The target is an MmcQ/YjbR family DNA-binding protein from Microbacteriaceae. Its site is mostly helical, with a patch of small and nonpolar residues lying beside several acidic side chains.

Target sequence: MAVLDDVRALGAELERSYHAYVRGRLKFRVGQMVYVAFSLDEAVMGFAFPKEERAALVAGNPRKFQMPSESELRFNWVHADLAVLKPSEARELVVDAWRMVVPAKLARAYDLAHPTGPH

Starting design, a 77-residue minibinder: MSERYYERRYRRLLEAAENAGDENLAFVFIQMVRVYRKIKPNPELEELAERAERGEASNEEIRRVVREAVEEAERSQ

In silico complex, binder last:
């Protein structure tokens, strides 16, 4: 399943969001803020996530989620293994990461345009 | 809007608690309850989480409460 291709489009379509490449690694940015970054081999997605709860996320599903590197620990950041993520889950994580880096009114506008539909 | 965001975070931690091994269960459960408080108060969950913080909650008790929470979440879909 090409989970990366699904979220790549999302990273360019979310408002104020754009692709950037740093040494061949794809990143999604809003302004100066990186909210998603991929490893060079595209096996790992780093994404903005509340640092106060990431250890619990990892402890509950360590095959899917991993703690970030030591240099990343001070940031609201966590890693996911793209091979384990479902496409819908990856999209949800990307949108939630984007919500962390845009003004609240923009995140609200997105939510109103995309009602929750877990069915 | 912020309720929907916290509900997604809660759902992820509920799944994490459902899958957690015995050595991590109390820790994951405590974090799950902290996120749930952002949605609404639940004195029963909060009391159990406080006991878990003190090492006074068994894994059996926590797993029962987590299973009940999973079943409730499934009925709400």
């Amino acid at each position: 399943m090409a989970v990366l291709d699904d979220v790549r489009a999302l990273g360019a379509e979310l408002e104020r969001s754009y692709h950037a490449y740093v040494r061949g690694r794809l990143k999604f940015r809003v302004g100066q803020m990186v909210y998603v970054a991929f490893s060079l081999d595209e096996a790992v997605m780093g994404f903005a996530f509340p640092k106060e709860e990431r250890a619990a996320l990892v402890a509950g599903n360590p095959r899917k989620f991993q703690m970030p590197s030591e240099s990343e620990l001070r940031f609201n950041w966590v890693h996911a293994d793209l091979a384990v993520l479902k496409p819908s889950e990856a999209r949800e994580l990307v949108v939630d990461a984007w919500r962390m880096v845009v003004p609240a009114k923009l995140a609200r506008a997105y939510d109103l345009a995309h009602p929750t539909g877990p069915h | 809007m912020s309720e929907r965001y916290y509900e997604r975070r809660y759902r992820r931690l509920l799944e994490a608690a459902e899958n957690a091994g015995d050595e991590n269960l109390a820790f994951v459960f405590i974090q799950m309850v902290r996120v749930y408080r952002k949605i609404k108060p639940n004195p029963e969950l909060e009391e159990l989480a406080e006991r878990a913080e003190r090492g006074e909650a068994s894994n059996e008790e926590i797993r029962r409460v987590v299973r009940e929470a999973v079943e409730e979440a499934e009925r709400s879909q």

The binder meets the site with its first two helices. On helix 1, Arg8, Arg9 and Arg12 form salt bridges to the target's Glu53, Glu92 and Asp96, while Arg4 hydrogen-bonds to the target backbone at Asp111 and His114. The binder's Leu13 and Ala16, with Asn24, Phe27, Val28 and Gln31 from helix 2, cover the target helix running from Glu53 to Gly60.

All the structures and binding effects here come from computation, not experiment. Each mutant is built on and compared with the baseline, meaning the best design up to that point.

E3R is predicted to be neutral. Position 3 is on binder helix 1, and neither glutamate nor arginine makes lasting contact with the target from there. The starting design remains the baseline.

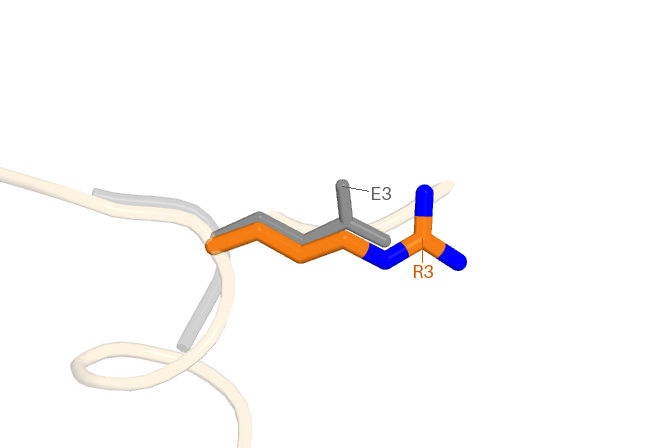
E3R, with no target residue near enough to draw; close-ups show the old side chain in gray, the new one in orange and any target residues in blue. Throughout, dashed lines are the polar contacts of just the one model drawn; only those that persist from model to model count as bonds in the text.

E3R/E53K/E74R scores above the baseline and replaces it. These binder positions, on helices 1, 3 and 4, engage the target neither before nor after, so contacts do not explain the gain. Swapping three acids for bases may make the binder's overall charge better suited to an acidic site. E3R was not enough alone, but the individual contributions cannot be separated.

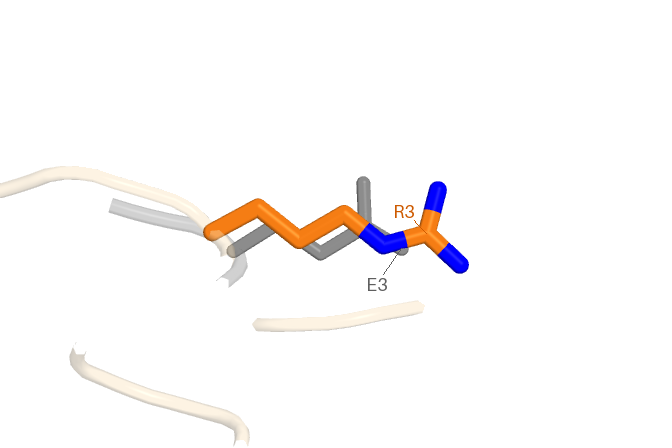
The E3R change within E3R/E53K/E74R, with no target residue close enough to show.

R9Q/R12F/L13M underperforms badly in silico and is dropped. In the baseline, Arg9 pairs with the target's Glu52 and Glu53, Arg12 pairs with its Glu92 and Asp96, and Leu13 rests against its Glu53 and Ala56. The mutant cannot be placed reliably on the target. Taking two positive charges away from acidic partners is a plausible cause, though the methionine could also contribute.

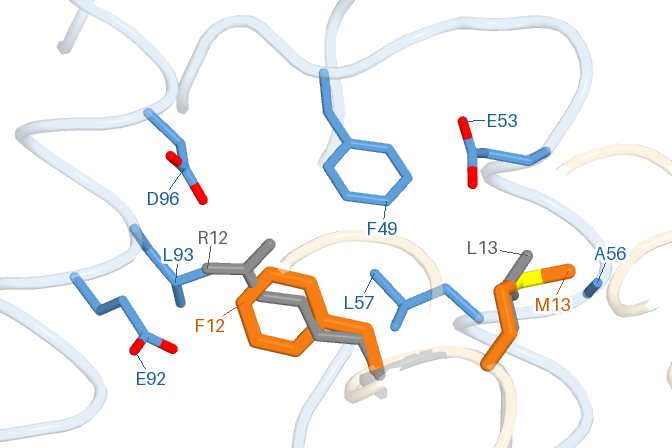
R12F and L13M overlaid on the baseline pose, near target Phe49, Glu53, Ala56, Glu92 and Asp96.

R8L/V28F is predicted to be strongly deleterious, and again no trustworthy binding mode emerges. Leucine cannot reproduce the salt bridge from binder Arg8 to target Asp96. On helix 2, phenylalanine may be too bulky for the spot where Val28 meets target Ala56. Either change, or both, could be responsible.

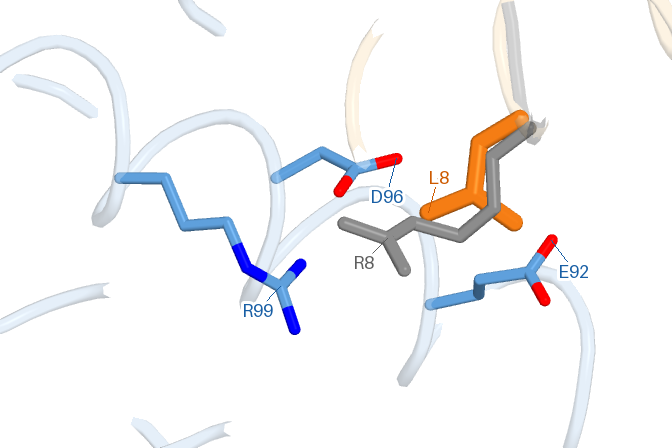
R8L superimposed on the baseline pose, with target Glu92, Asp96 and Arg99.

L13I/E15A scores level with the baseline and is not kept. Isoleucine, which branches closer to the backbone, only grazes the target's Glu53, Ala56 and Leu57, whereas leucine sits firmly against the first two. Ala15 loses the faint contact Glu15 has with target Lys64. Elsewhere, binder Arg8 gains a salt bridge to target Asp111 and binder Tyr5 comes off target Asp96, so gains and losses may cancel.

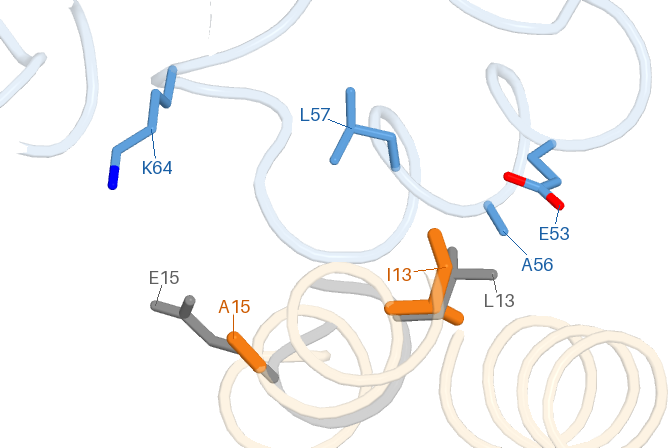
L13I and E15A beside target Glu53, Ala56, Leu57 and Lys64.

Q31T outperforms the baseline in silico and is carried forward. Glutamine at this helix 2 position lies against target Ala56; threonine keeps that contact and adds one with target Glu53. Since this is a single change, the credit belongs to it. A short, branched side chain probably fits this part of the target helix more snugly than a long, flexible amide.

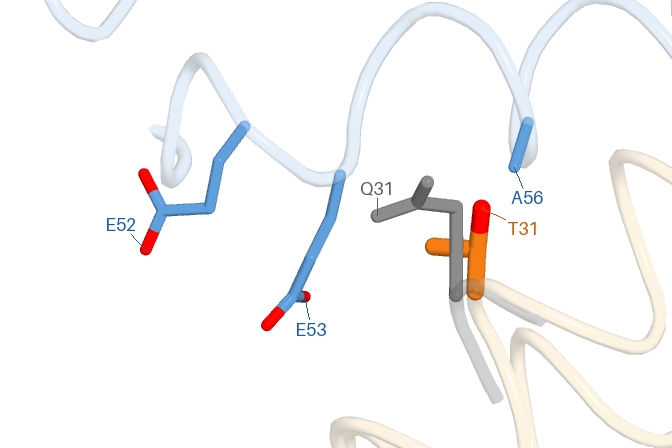
Q31T with target Glu52, Glu53 and Ala56.

E23K is predicted to be beneficial and joins the baseline. Neither side chain at this helix 2 position has a stable partner on the target, so there is no direct contact to credit. As with the earlier acid-to-base changes, a more favorable overall charge is a reasonable guess.

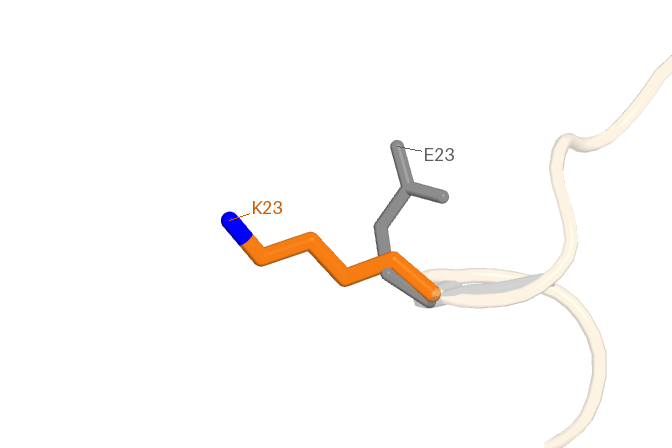
E23K, with no target residue within drawing distance.

With V65A, the prediction is essentially unchanged. The position is on binder helix 4 and is out of steady contact with the target as either valine or alanine. The smaller side chain seems tolerated but offers no advantage, and Val65 stays.

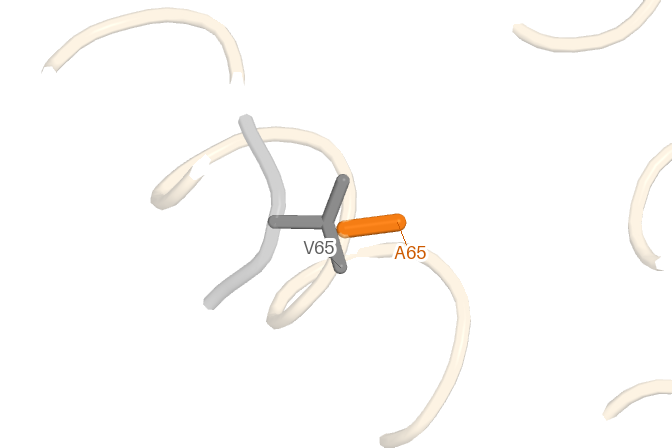
V65A, with no target residue nearby to display.

R4F/Y5E/R8D scores far below the baseline. The original helix 1 residues all engage the target: Arg4 bonds to its backbone at Asp111, His114 and Pro115, Tyr5 leans on its Asp96, and Arg8 pairs with that same aspartate. The mutant has no dependable pose. It puts two acids where Asp96 would probably repel them, and the phenylalanine ring cannot supply arginine's hydrogen bonds.

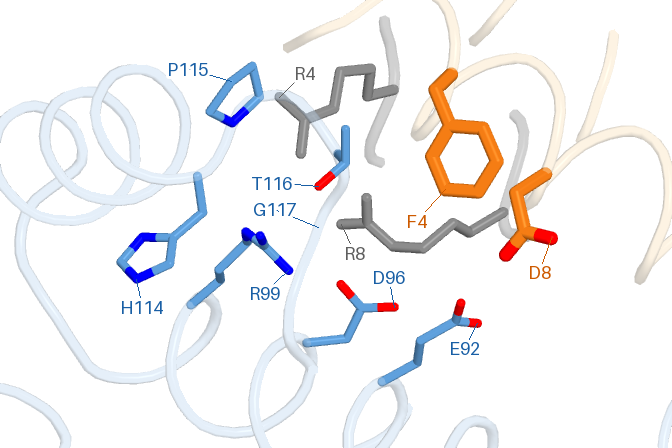
R4F and R8D laid over the baseline pose, with target Glu92, Asp96, Arg99, His114 and Pro115.

For R4G/A20R, the predicted effect is strongly deleterious. Gly4 gives up the hydrogen bonds to the target backbone and may also loosen the start of helix 1. In the binder loop after that helix, Ala20 just brushes target Gly60, and the much larger arginine manages only glancing contact with target Ala59, Gly60 and Pro62. This mutant cannot tell us which change costs more.

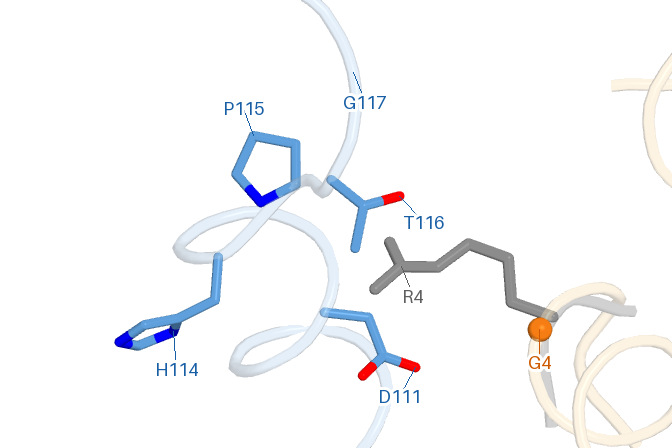
R4G near target Asp111, His114, Pro115 and Thr116.

E15D/N19E underperforms by a wide margin in silico. In the current baseline, Glu15 forms a salt bridge with target Lys64 and Asn19 hydrogen-bonds to target Asn61. Both interactions disappear: aspartate is presumably too short to reach, and Glu19 merely skims the target's Gly60 and Asn61. At the other end of helix 1, the binder's Ser2 and Arg4 lose hydrogen bonds as well.

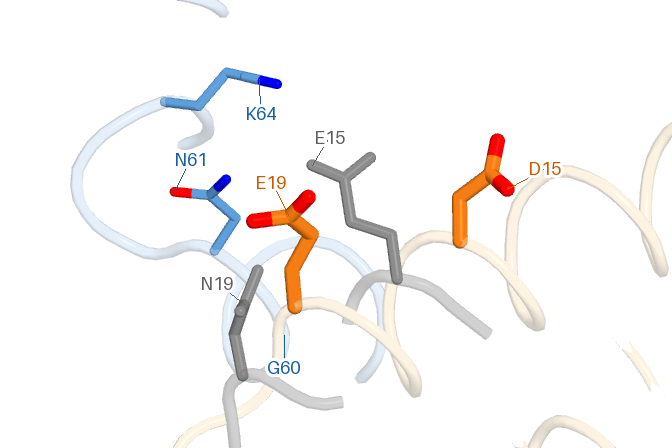
E15D and N19E with target Gly60, Asn61 and Lys64.

S2R/N19F/R34E scores below the baseline. Each change removes a hydrogen bond: Ser2 to target Asp111, Asn19 to target Asn61, and Arg34, on helix 2, to the backbone of target Glu52. Of the replacements, only Phe19 reaches the target, with a light touch on Gly60. Binder Arg8 and Arg9 pick up contacts, but apparently too little to compensate.

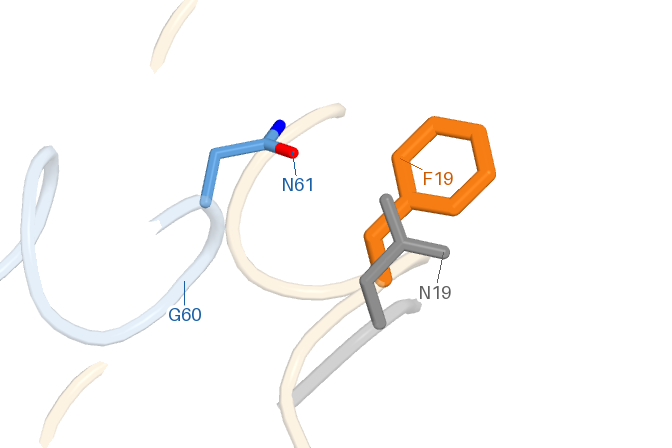
N19F next to target Gly60 and Asn61.

R9K/E15G falls far below the baseline in silico. Lys9 preserves the salt bridge to target Glu53 but loses arginine's packing against target Pro50. Gly15 gives up the bridge to target Lys64, and binder Ser2 loses its bond to target Asp111. Alanine was tolerated at position 15 in an earlier background, so glycine's tendency to destabilize helices may be part of the cost.

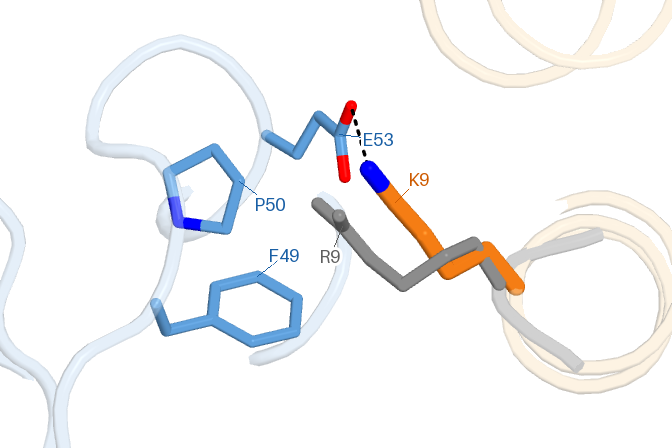
R9K with target Phe49, Pro50 and Glu53.

V28G is predicted to be highly deleterious. Valine on helix 2 nestles against target Ala56, which glycine hardly reaches, and binder Leu13 loses its hold on that alanine too. A new contact between binder Asn19 and target Gly60 does not rescue the mutant. Val28 likely supports a small hydrophobic cluster around Ala56, and glycine may both hollow it out and weaken the helix.

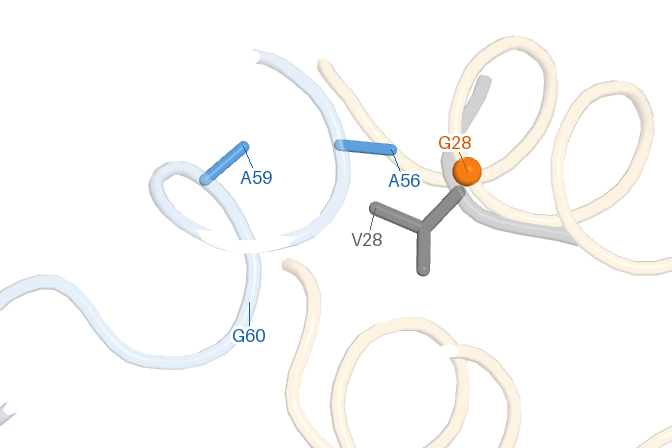
V28G facing target Ala56, Ala59 and Gly60.

R4E/R34E comes out neutral in the prediction and is not adopted. Glu4 retains only a marginal contact, with target Thr116, and Glu34 has none, so both arginines' hydrogen bonds to the target backbone are gone. The contacts do not explain why this costs so little. Those bonds appear dispensable, which suggests that R4G/A20R suffers more from the glycine itself or from Arg20.

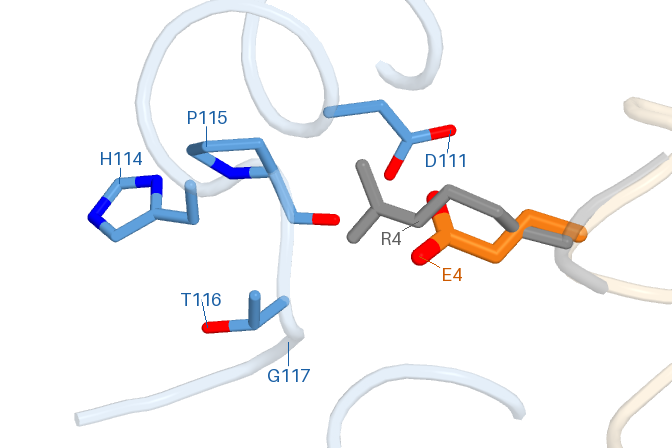
R4E alongside target Asp111, His114, Pro115 and Thr116.

R8E/R9A heavily underperforms the baseline in silico. Arg8 and Arg9 normally pair with the target's Asp96 and Glu53, and without them no convincing complex is modelled. Glu8 would also bring a negative charge up to target Glu92 and Asp96. Every mutant that replaces Arg8 has fared this way, which points to its importance, although it is never changed alone.

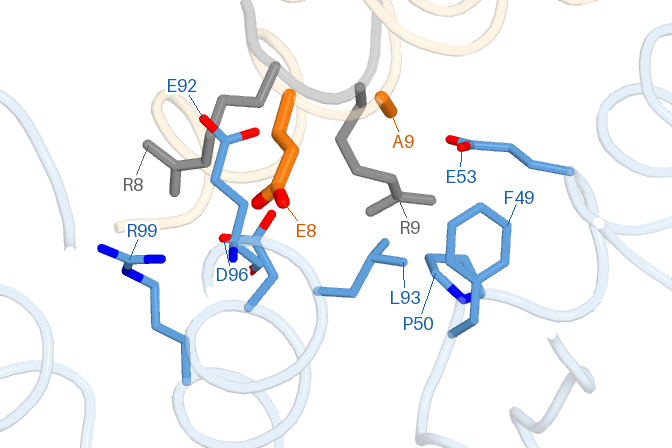
R8E and R9A placed on the baseline pose, among target Phe49, Pro50, Glu53, Glu92, Asp96 and Arg99.

N19H is predicted to be deleterious. Histidine loses the hydrogen bond to target Asn61 and makes only slight contact with target Gly60, while binder Arg8 slips off target Glu92. With position 19 isolated here, and glutamate and phenylalanine also failing to keep that bond, asparagine's compact amide looks like the best fit among those tried.

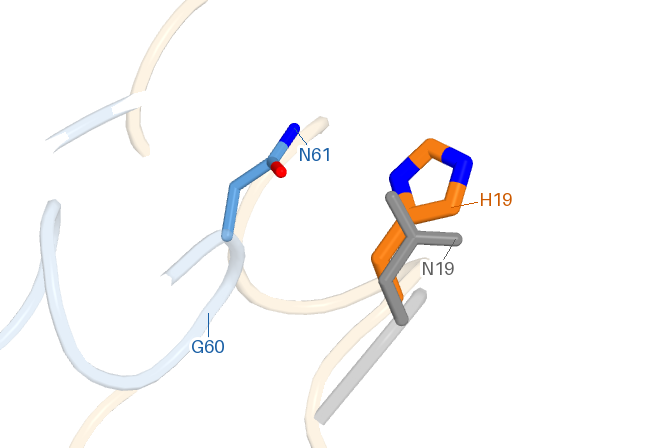
N19H beside target Gly60 and Asn61.

R9L/R34A scores above the baseline and takes its place. Arg9's salt bridge to target Glu53 and contact with Pro50 give way to leucine packed against the target's Phe49 and Glu53. Ala34 drops the backbone bond to target Glu52. Nonpolar contact with Phe49 may more than repay the lost charge pair, and both new residues favor helices, but neither change is tested alone.

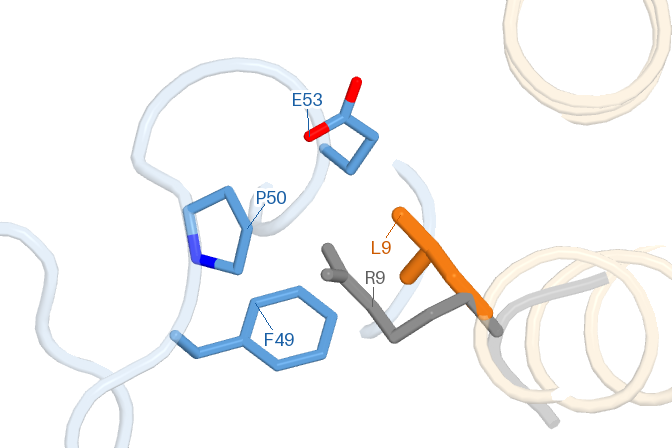
R9L with target Phe49, Pro50 and Glu53.

A16G/V28M underperforms this baseline in silico and is set aside. Without its methyl group, binder position 16 scarcely meets target Gly60. Val28 covers the target's Ala56 and Ala59, whereas methionine shifts along to Ala59 and Gly60. Losing that Ala56 contact, adding a glycine to helix 1, or both could account for the drop.

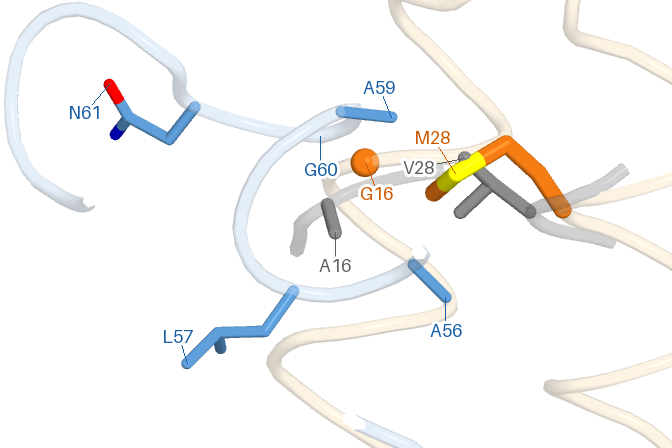
A16G and V28M near target Ala56, Leu57, Ala59, Gly60 and Asn61.

The best design overall carries E3R/R9L/E23K/Q31T/R34A/E53K/E74R. It scores far above the starting design in silico, and its interface is modelled with confidence.

Final sequence: MSRRYYERLYRRLLEAAENAGDKNLAFVFITMVAVYRKIKPNPELEELAERAKRGEASNEEIRRVVREAVEEARRSQ

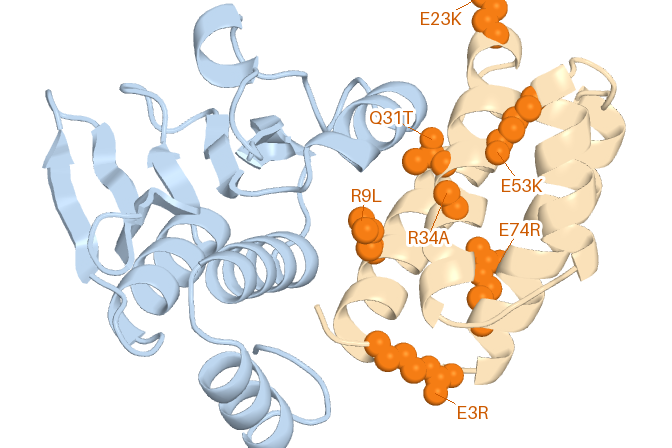
The whole final complex, with the target in pale blue, the binder in pale orange and the side chains that differ from the start as orange spheres.

For this target, the predictions favor a binder that combines positive charge at the acidic patch with close packing next to it. On helix 1, that means Arg8 and Arg12 facing the target's Asp96 and Glu92, with Tyr5 also resting on Asp96. Position 9 need not be charged, since leucine against target Phe49 and Glu53 is part of the best design. Farther along, the favored polar residues are Glu15, long enough to reach target Lys64, and Asn19, bonded to target Asn61.

Over the target helix from Glu53 to Gly60, the models prefer Leu13, Ala16, Val28 and Thr31, with the clearest evidence for the compact, branched side chains at 28 and 31. The binder's Asn24, Phe27 and Val35 complete that face but are never varied. Its backbone-directed hydrogen bonds from positions 4 and 34 seem optional, and away from the interface, replacing glutamate with lysine or arginine tends to help.

The predictions argue against stripping out Arg8 or Arg12, placing acids opposite target Asp96, and replacing Asn19. They also disfavor large side chains at binder position 28 and glycine in the interface helices, though much of this evidence comes from mutants with several changes at once.